The chemical problem at this site on the ANTAR domain-containing protein from Aneurinibacillus danicus was to cover a helical surface in which leucine, isoleucine and methionine lie among charged residues of both signs. A nanobody had to fit the nonpolar parts while accommodating their polar neighbors. All structures and binding effects described here came from a prediction model, not from laboratory measurement.

Target sequence: MDMTKEIHQLKIRLKERKVIDKAKEILAELKNISLAEAYQMLRLKAMSDRQSIETVSRSIVTAYDLIQIEKGKSKNHS

Starting nanobody: QVQLQESGGGLVQAGGSLRLSCAASGRTSSLWGMGWFRQAPGKEREFVAAIHLFLDRTKYVDSVKGRFTISRDNSKNTVYLEMNSLKPEDTAVYYCGASKAPNALRLSVSNIDYWGQGTQVTVSS

The predicted pose of the binder on its target:
């Protein structure tokens, strides 16, 4: 078995998990809901759009970052 | 695929208030954002307000900030525009628009996928 291919696959899954976790945190904070409820929102949107949870999550993170850039007249998000 | 129905327009005196509603039906789960646009006679349709349906963040054109509030009902596919301190220059046909684009706070006429039929708002001096 090729250990290099296994490590690559694990890195891909970790990267996907990181973006999903960030999207959950964003939604939970902004909507004042649990992480479980935030994940449910992502899952339902992914099913509706016929896209992966990662793709939906990346869209959320990208939109959130654009909002922060427009507020970038301050040094920190607050 | 998505149908938008505006309501709540009418005639009001300057300084008055109106609340517009936009009910969405059909494949509404495909939407990322909804917003309000307006078109005065002889002018182009212009952006008024937007709400991102996932982030619940809002954006307004400068001329309505502090007077207008966009909101939505979480249990319904309905978006509202609360209009206070109305001025004669707010007179227009108000259109509800909906977008499938994930960057829904940057709504413009060119990135709206679905339009309502419009509702007239007239503000008398």
């Amino acid at each position: 078995m090729d250990m290099t291919k296994e490590i690559h696959q694990l890195k891909i899954r970790l990267k996907e998990r990181k973006v999903i976790d960030k999207a959950k945190e964003i939604l939970a904070e902004l909507k004042n809901i649990s992480l479980a409820e935030a994940y449910q929102m992502l899952r339902l949107k992914a099913m509706s759009d016929r896209q992966s949870i990662e793709t939906v999550s990346r869209s959320i993170v990208t939109a959130y970052d654009l909002i922060q850039i427009e507020k970038g007249k301050s040094k920190n998000h607050s | 695929q998505v149908q938008l129905q505006e309501s709540g327009g009418g005639l009001v005196q300057a300084g008055g208030s109106l609340r517009l509603s936009c009910a969405a039906s059909g494949r509404t789960s495909s939407l990322w954002g909804m917003g309000w646009f307006r078109q005065a006679p002889g002018k182009e349709r212009e952006f008024v307000a937007a709400i991102h349906l996932f982030l619940d963040r809002t954006k307004y054109v400068d001329s309505v900030k502090g007077r207008f509030t966009i909101s939505r009902d979480n249990s319904k596919n309905t978006v509202y525009l609360e209009m206070n301190s109305l001025k004669p220059e707010d007179t227009a046909v108000y259109y509800c628009g909906a977008s499938k684009a994930p960057n829904a706070l940057r709504l413009s006429v060119s990135n709206i996928d679905y339009w309502g039929q419009g509702t007239q708002v007239t503000v008398s001096s």

Residues were numbered sequentially along each chain, without an antibody numbering scheme. Every swap was in the nanobody, and each variant was compared with its parent, the best design up to that point. At the start, the binder's CDR1 loop lay against target Lys45 and Ser48, CDR2 stretched from target Met41 to Glu70, and CDR3 met target Ser59, Ile67 and Glu70.

According to the prediction, the W32Y/R106K variant bound worse than the parent. In CDR1, binder Trp32 had packed on target Lys45, Ser59 and Ile60, while Arg106 in CDR3 had formed a salt bridge with target Glu70. The variant could not be placed confidently. Lysine preserves the charge, but tyrosine may have covered too little of the surface under the indole.

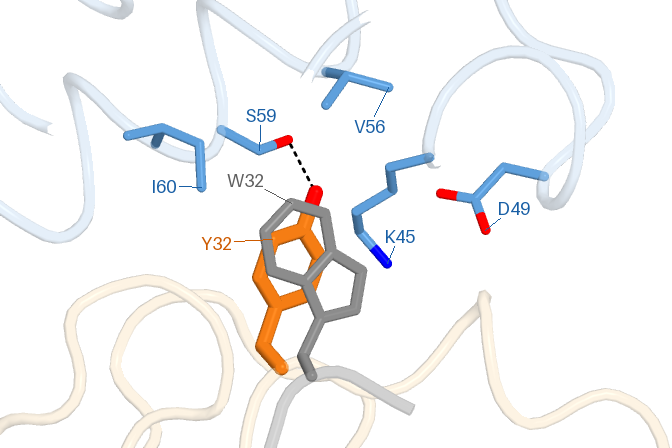
W32Y with target Lys45, Ser59 and Ile60, showing the old side chain in gray, the new one in orange and target residues in blue. Dashes in these pictures mark polar contacts in a single prediction; the discussion ignores those that don't recur across predictions.

What was modeled next was S29N/S30N/F54G/R106K, and it appeared to impair binding severely, with no reliable pose. Binder Ser29 had hydrogen-bonded to target Lys45 and Ser48, and Phe54 in CDR2 had packed on target Leu27, Met41, Lys45 and Ile60. Glycine would leave that patch uncovered, a plausible cost, although the other swaps could have contributed.

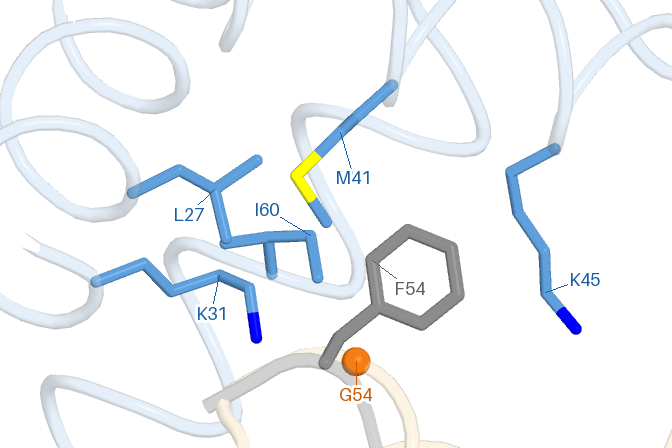
F54G with target Leu27, Met41, Lys45 and Ile60.

According to the structural model, F54L/R57I left binding about the same, and the parent was retained. Binder Leu54 kept the backbone hydrogen bond to target Lys31 and the packing on Lys45 and Ile60, but lost Leu27 and Met41. Binder Leu55 also lost target Ala63. Binder Ile57 still touched target Ile67 without placing a positive charge near Lys71, so reduced repulsion may have offset reduced packing.

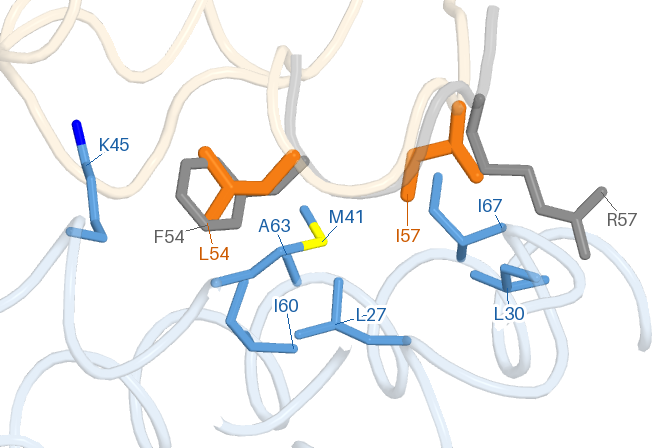
F54L/R57I with target Leu27, Met41, Lys45, Ile60 and Ile67.

The F54I/L55Q variant was predicted to bind far worse than the parent, and its position was uncertain. Binder Leu55 had rested on target Leu30 and Ala63. Glutamine brought a polar amide to that nonpolar surface while isoleucine replaced the neighboring ring, and either could have weakened the fit.

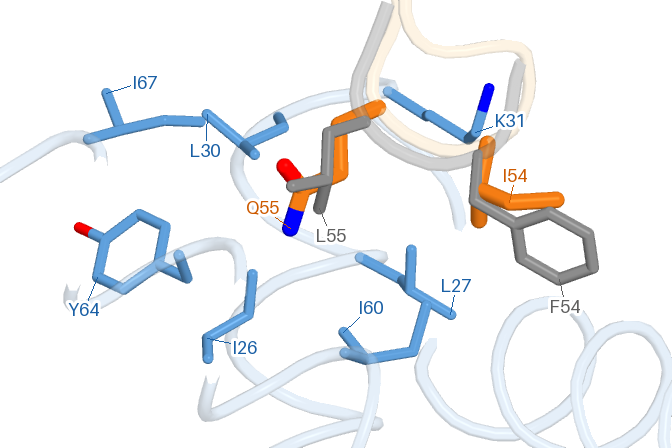
F54I/L55Q overlaid on the parent's pose, with target Leu27, Leu30, Ile60 and Tyr64.

When L31F/R57P/K59N/P102D was modeled, it appeared to impair binding, and no dependable pose emerged. Asparagine could not reproduce the salt bridge from binder Lys59 to target Glu70, and proline at binder position 57 may have strained CDR2. The variant also put a charge where binder Pro102 had packed on target Ser59.

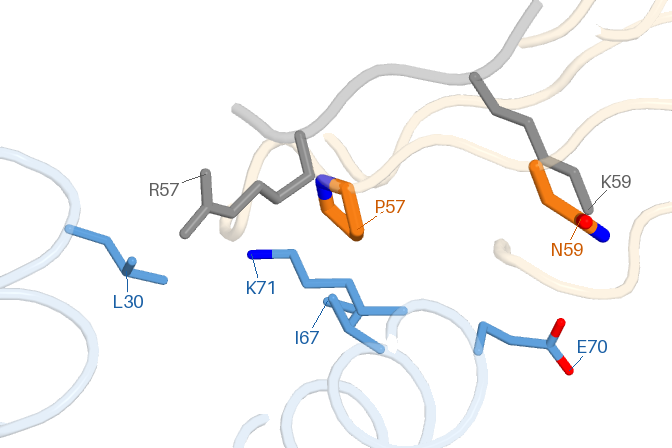
R57P/K59N with target Ile67, Glu70 and Lys71.

In the structural model, L31A/W32F/F54I/P102G greatly decreased binding and left the placement unresolved. Every swap made a side chain smaller, including binder Trp32 and Phe54, which had shared target Lys45 and Ile60. A combined loss of packing was a likely explanation.

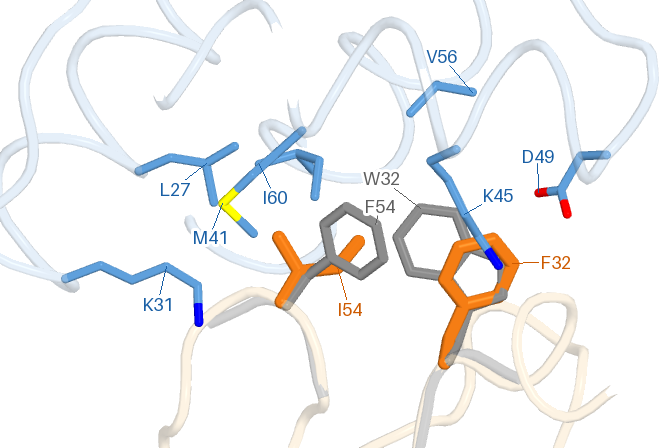
W32F/F54I overlaid on the parent's pose, with target Met41, Lys45 and Ile60.

According to the prediction, L55I/R106S bound worse than the parent, without a trustworthy pose. Isoleucine is nonpolar like leucine but branches nearer the backbone, which may have suited target Leu30 and Ala63 less well. Serine also removed the charge with which binder Arg106 had paired with target Glu70.

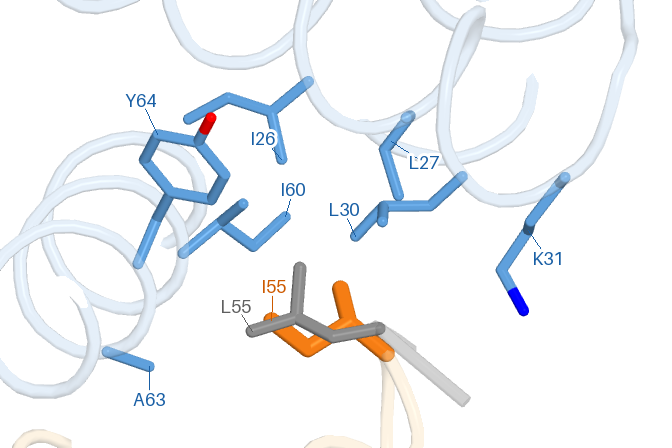
L55I with target Leu30, Ala63 and Tyr64.

Modeling of S30T/F54L/D56L/L105V indicated impaired binding. Binder Thr30 gained a backbone hydrogen bond to target Lys45, and Val105 kept the contact with target Ile67. However, binder Leu54 lost target Leu27 and Met41, and Leu56 only grazed target Lys31, where the aspartate had made a salt bridge. These losses probably outweighed the gain.

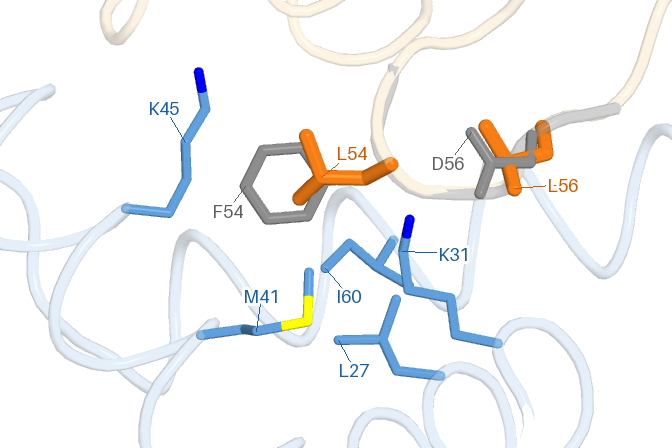
F54L/D56L with target Leu27, Lys31, Met41, Lys45 and Ile60.

According to the structural model, F54Y/R57S greatly increased binding, and this variant became the parent. Binder Tyr54 kept an aromatic ring on target Met41, Lys45 and Ile60, though it lost Leu27. Binder Ser57 still contacted target Ile67 without the like charge near Lys71, and binder Ser30 gained a backbone hydrogen bond to target Lys45. Relieving repulsion while keeping a ring may have helped, but neither swap was tested alone.

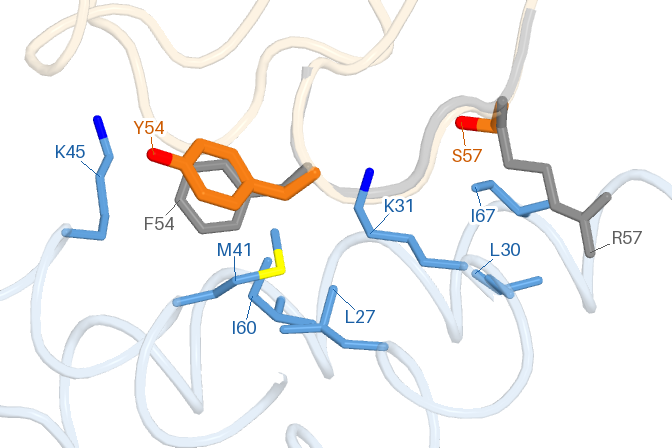
F54Y/R57S with target Met41, Lys45, Ile60 and Ile67.

The prediction for S29T/W32Y/D56R/P102L was far weaker binding than the new parent, with no settled pose. Arginine reversed the charge of binder Asp56, potentially turning its attraction to target Lys31 into repulsion. The variant also gave up binder Trp32, which in this parent covered target Val56 as well as Lys45, Ser59 and Ile60.

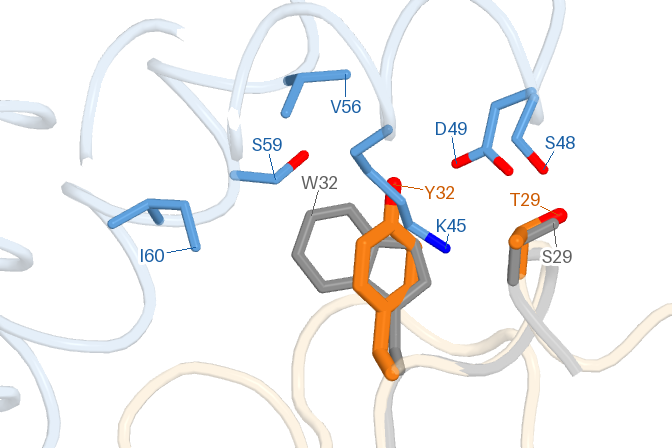
W32Y/S29T overlaid on the parent's pose, with target Lys45, Ser48, Val56, Ser59 and Ile60.

What was modeled in the next case was R27N/L31M/Y54W/L55R, which appeared to impair binding severely and could not be positioned reliably. Binder Arg27 had hydrogen-bonded to the backbone of target Ser48, and binder Leu55 had sat against target Leu30, Ala63 and Tyr64. Burying arginine there would probably be costly, and tryptophan may have crowded the space beside it.

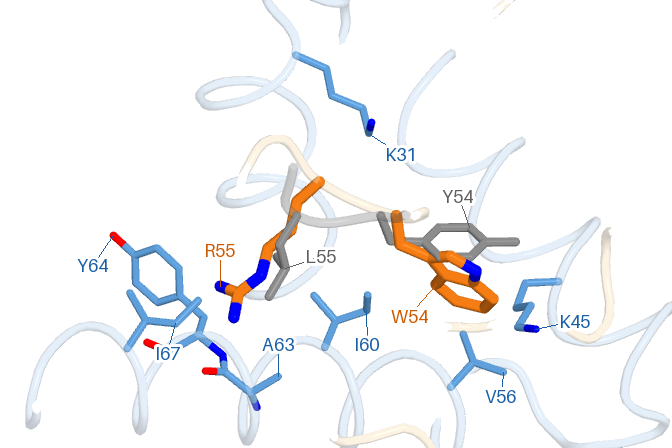
L55R/Y54W overlaid on the parent's pose, with target Lys45, Ile60, Ala63 and Tyr64.

According to the structural model, Y54L/L105F decreased binding. Binder Leu54 lost target Met41, whereas Phe105 added target Glu70 to the existing contacts with Ala63, Leu66 and Ile67. Binder Trp32 gained a hydrogen bond to target Asp49, but binder Arg27 approached the like charge of target Arg50. The added contacts apparently did not compensate for the missing ring or the new repulsion.

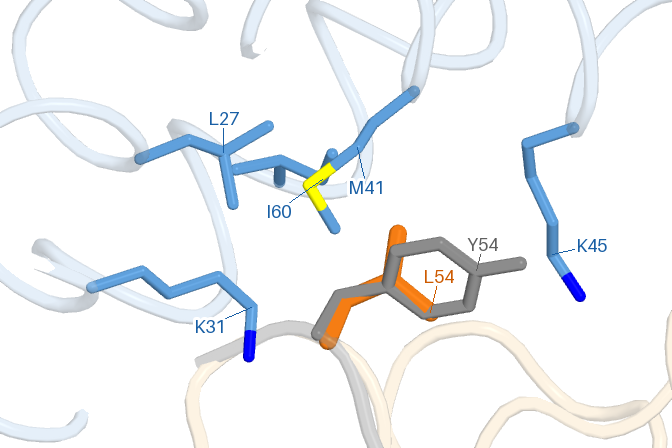
Y54L with target Met41, Lys45 and Ile60.

The H52R/Y54L/D56G/S57R variant was predicted to bind far worse than the parent, and its pose was indeterminate. It removed the ring of binder Tyr54 and the acid that had paired with target Lys31. It also added arginines to CDR2, plausibly a poor match for a region containing target Lys31 and Lys71.

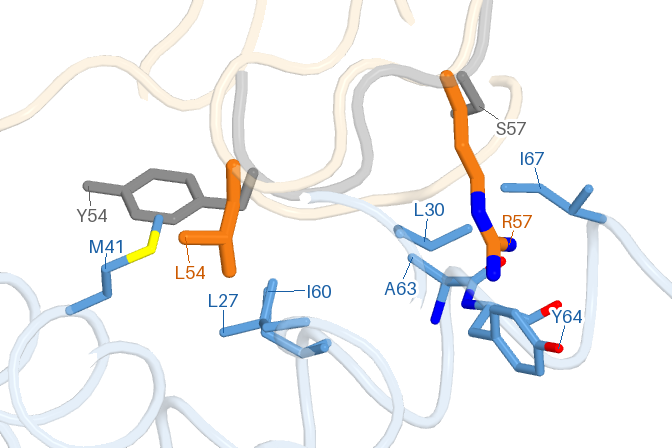
Y54L/S57R overlaid on the parent's pose, with target Leu27, Met41, Ile60 and Ile67.

When S30W/P102N/N103F/R106G was modeled, it appeared to enhance binding greatly, and it became the parent. Binder Asn102 hydrogen-bonded to the backbone of target Ser59, which the proline had only brushed. Binder Ala104 gained packing on target Ala63 and Leu66, and binder Leu105 on target Glu70, suggesting a better-seated CDR3.

The other swaps offered little direct explanation. Binder Trp30 kept the serine's backbone bond to target Lys45, Phe103 scarcely reached target Ala63, and Gly106 replaced an arginine that by then had no steady contact. Binder Leu31 lost its backbone bond to target Lys45, and Tyr54 lost target Ile60. No single swap could be credited.

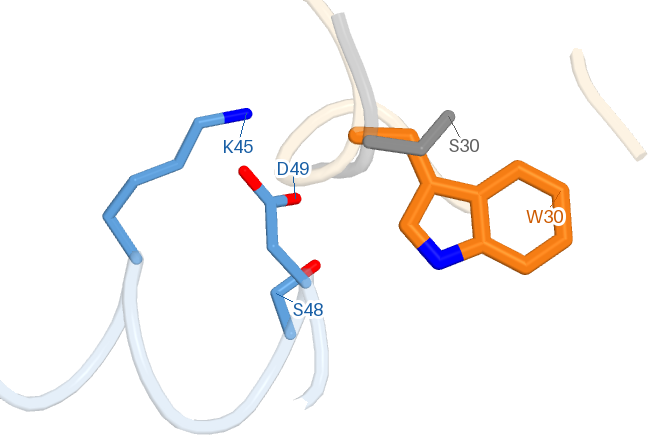
S30W with target Lys45, Ser48 and Asp49.

According to the structural model, W32Y/L55Q/S57F/A104E sharply decreased binding, leaving no credible pose. Glutamate put a charge where binder Ala104 had packed on target Ala63 and Leu66, and glutamine made binder position 55 polar. Both seemed ill suited to nonpolar surfaces, although the loss of binder Trp32 or the added bulk near target Ile67 could also have mattered.

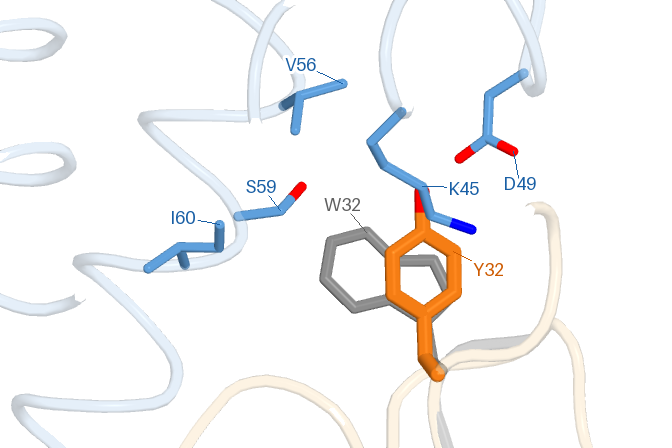
W32Y overlaid on the parent's pose, with target Lys45, Ser59 and Ile60.

According to the prediction, L31F/Y54R/L55F/L105T bound far worse than the parent and had no well-defined placement. Arginine introduced a positive charge where binder Tyr54 had lain on target Leu27, Met41 and Lys45. Phenylalanine may have overfilled the space of binder Leu55, and threonine offered less nonpolar surface to target Ile67.

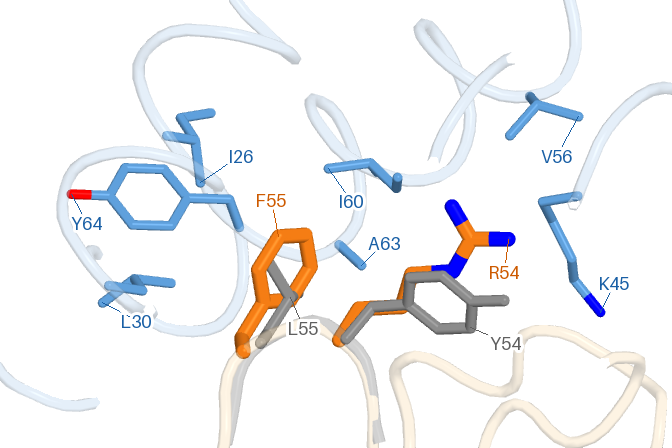
L55F/Y54R overlaid on the parent's pose, with target Leu30, Lys45, Ala63 and Tyr64.

Modeling of L31I/L53P indicated severely impaired binding, with the pose in doubt. Binder Leu31 had only skimmed target Lys45, but the backbone of binder Leu53 had hydrogen-bonded to target Lys31. Proline restricts backbone geometry and may have distorted that part of CDR2, though an effect of isoleucine could not be excluded.

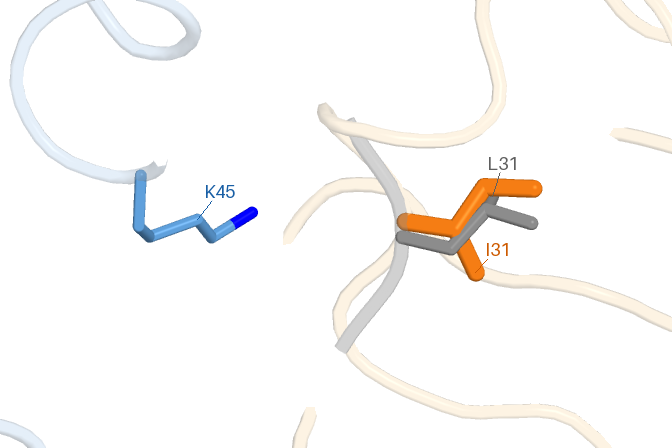
L31I overlaid on the parent's pose, with target Lys45.

In the structural model, W32R/L53I greatly decreased binding and shifted the pose. Binder Arg32 hydrogen-bonded to target Gln51 and Ser59 in place of the tryptophan's packing, and Ile53 lost the backbone bond to target Lys31. Binder Ser29 gained contacts with target Asp49 and Gln51, but both it and Trp30 lost their backbone bonds to target Lys45. The new polar contacts seemed a poor substitute for the original arrangement.

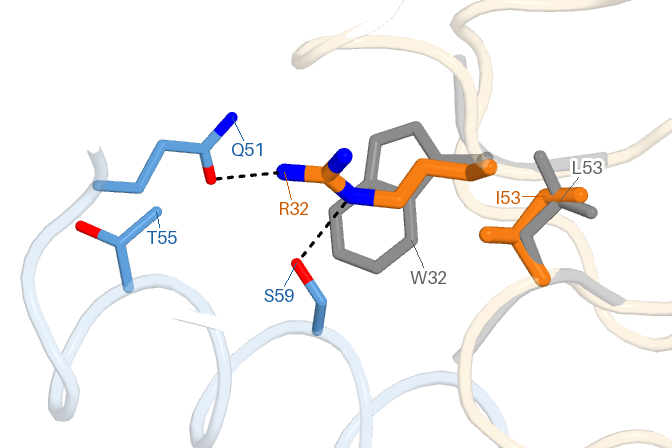
W32R/L53I with target Gln51, Thr55 and Ser59, the parent overlaid on the variant's pose.

The best design overall carried S30W/F54Y/R57S/P102N/N103F/R106G. It had a confidently modeled interface and was predicted to bind far better than the starting nanobody.

Final nanobody: QVQLQESGGGLVQAGGSLRLSCAASGRTSWLWGMGWFRQAPGKEREFVAAIHLYLDSTKYVDSVKGRFTISRDNSKNTVYLEMNSLKPEDTAVYYCGASKANFALGLSVSNIDYWGQGTQVTVSS

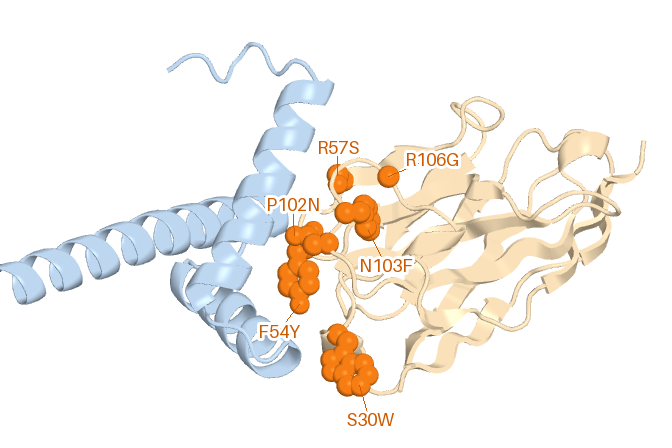
The final complex, with the target in pale blue, the binder in pale orange and side chains that differ from the start as orange spheres.

Because swaps were always combined, the preferences at individual positions remained inferences. The predictions favored a nonpolar center built from binder Trp32 on target Lys45, Ser59 and Ile60, binder Tyr54 on target Leu27, Met41 and Lys45, and binder Leu55 on target Leu30, Ala63 and Tyr64. Every variant that replaced Trp32 or Leu55 fared worse, and leucine at position 54 at best broke even. Binder Ala104 and Leu105 extended the packing to target Leu66 and Ile67.

Around that center, the predictions favored an acid at binder position 56 for target Lys31, a base at 59 for target Glu70, a small neutral residue at 57, and a hydrogen-bonding side chain at 102 for the backbone of target Ser59. The preferred design also kept backbone bonds from binder positions 29 and 30 to target Lys45, and from 53 to target Lys31. The changes the models suggested avoiding were polar or charged groups in the nonpolar center, added positive charge in CDR2, and proline within that loop.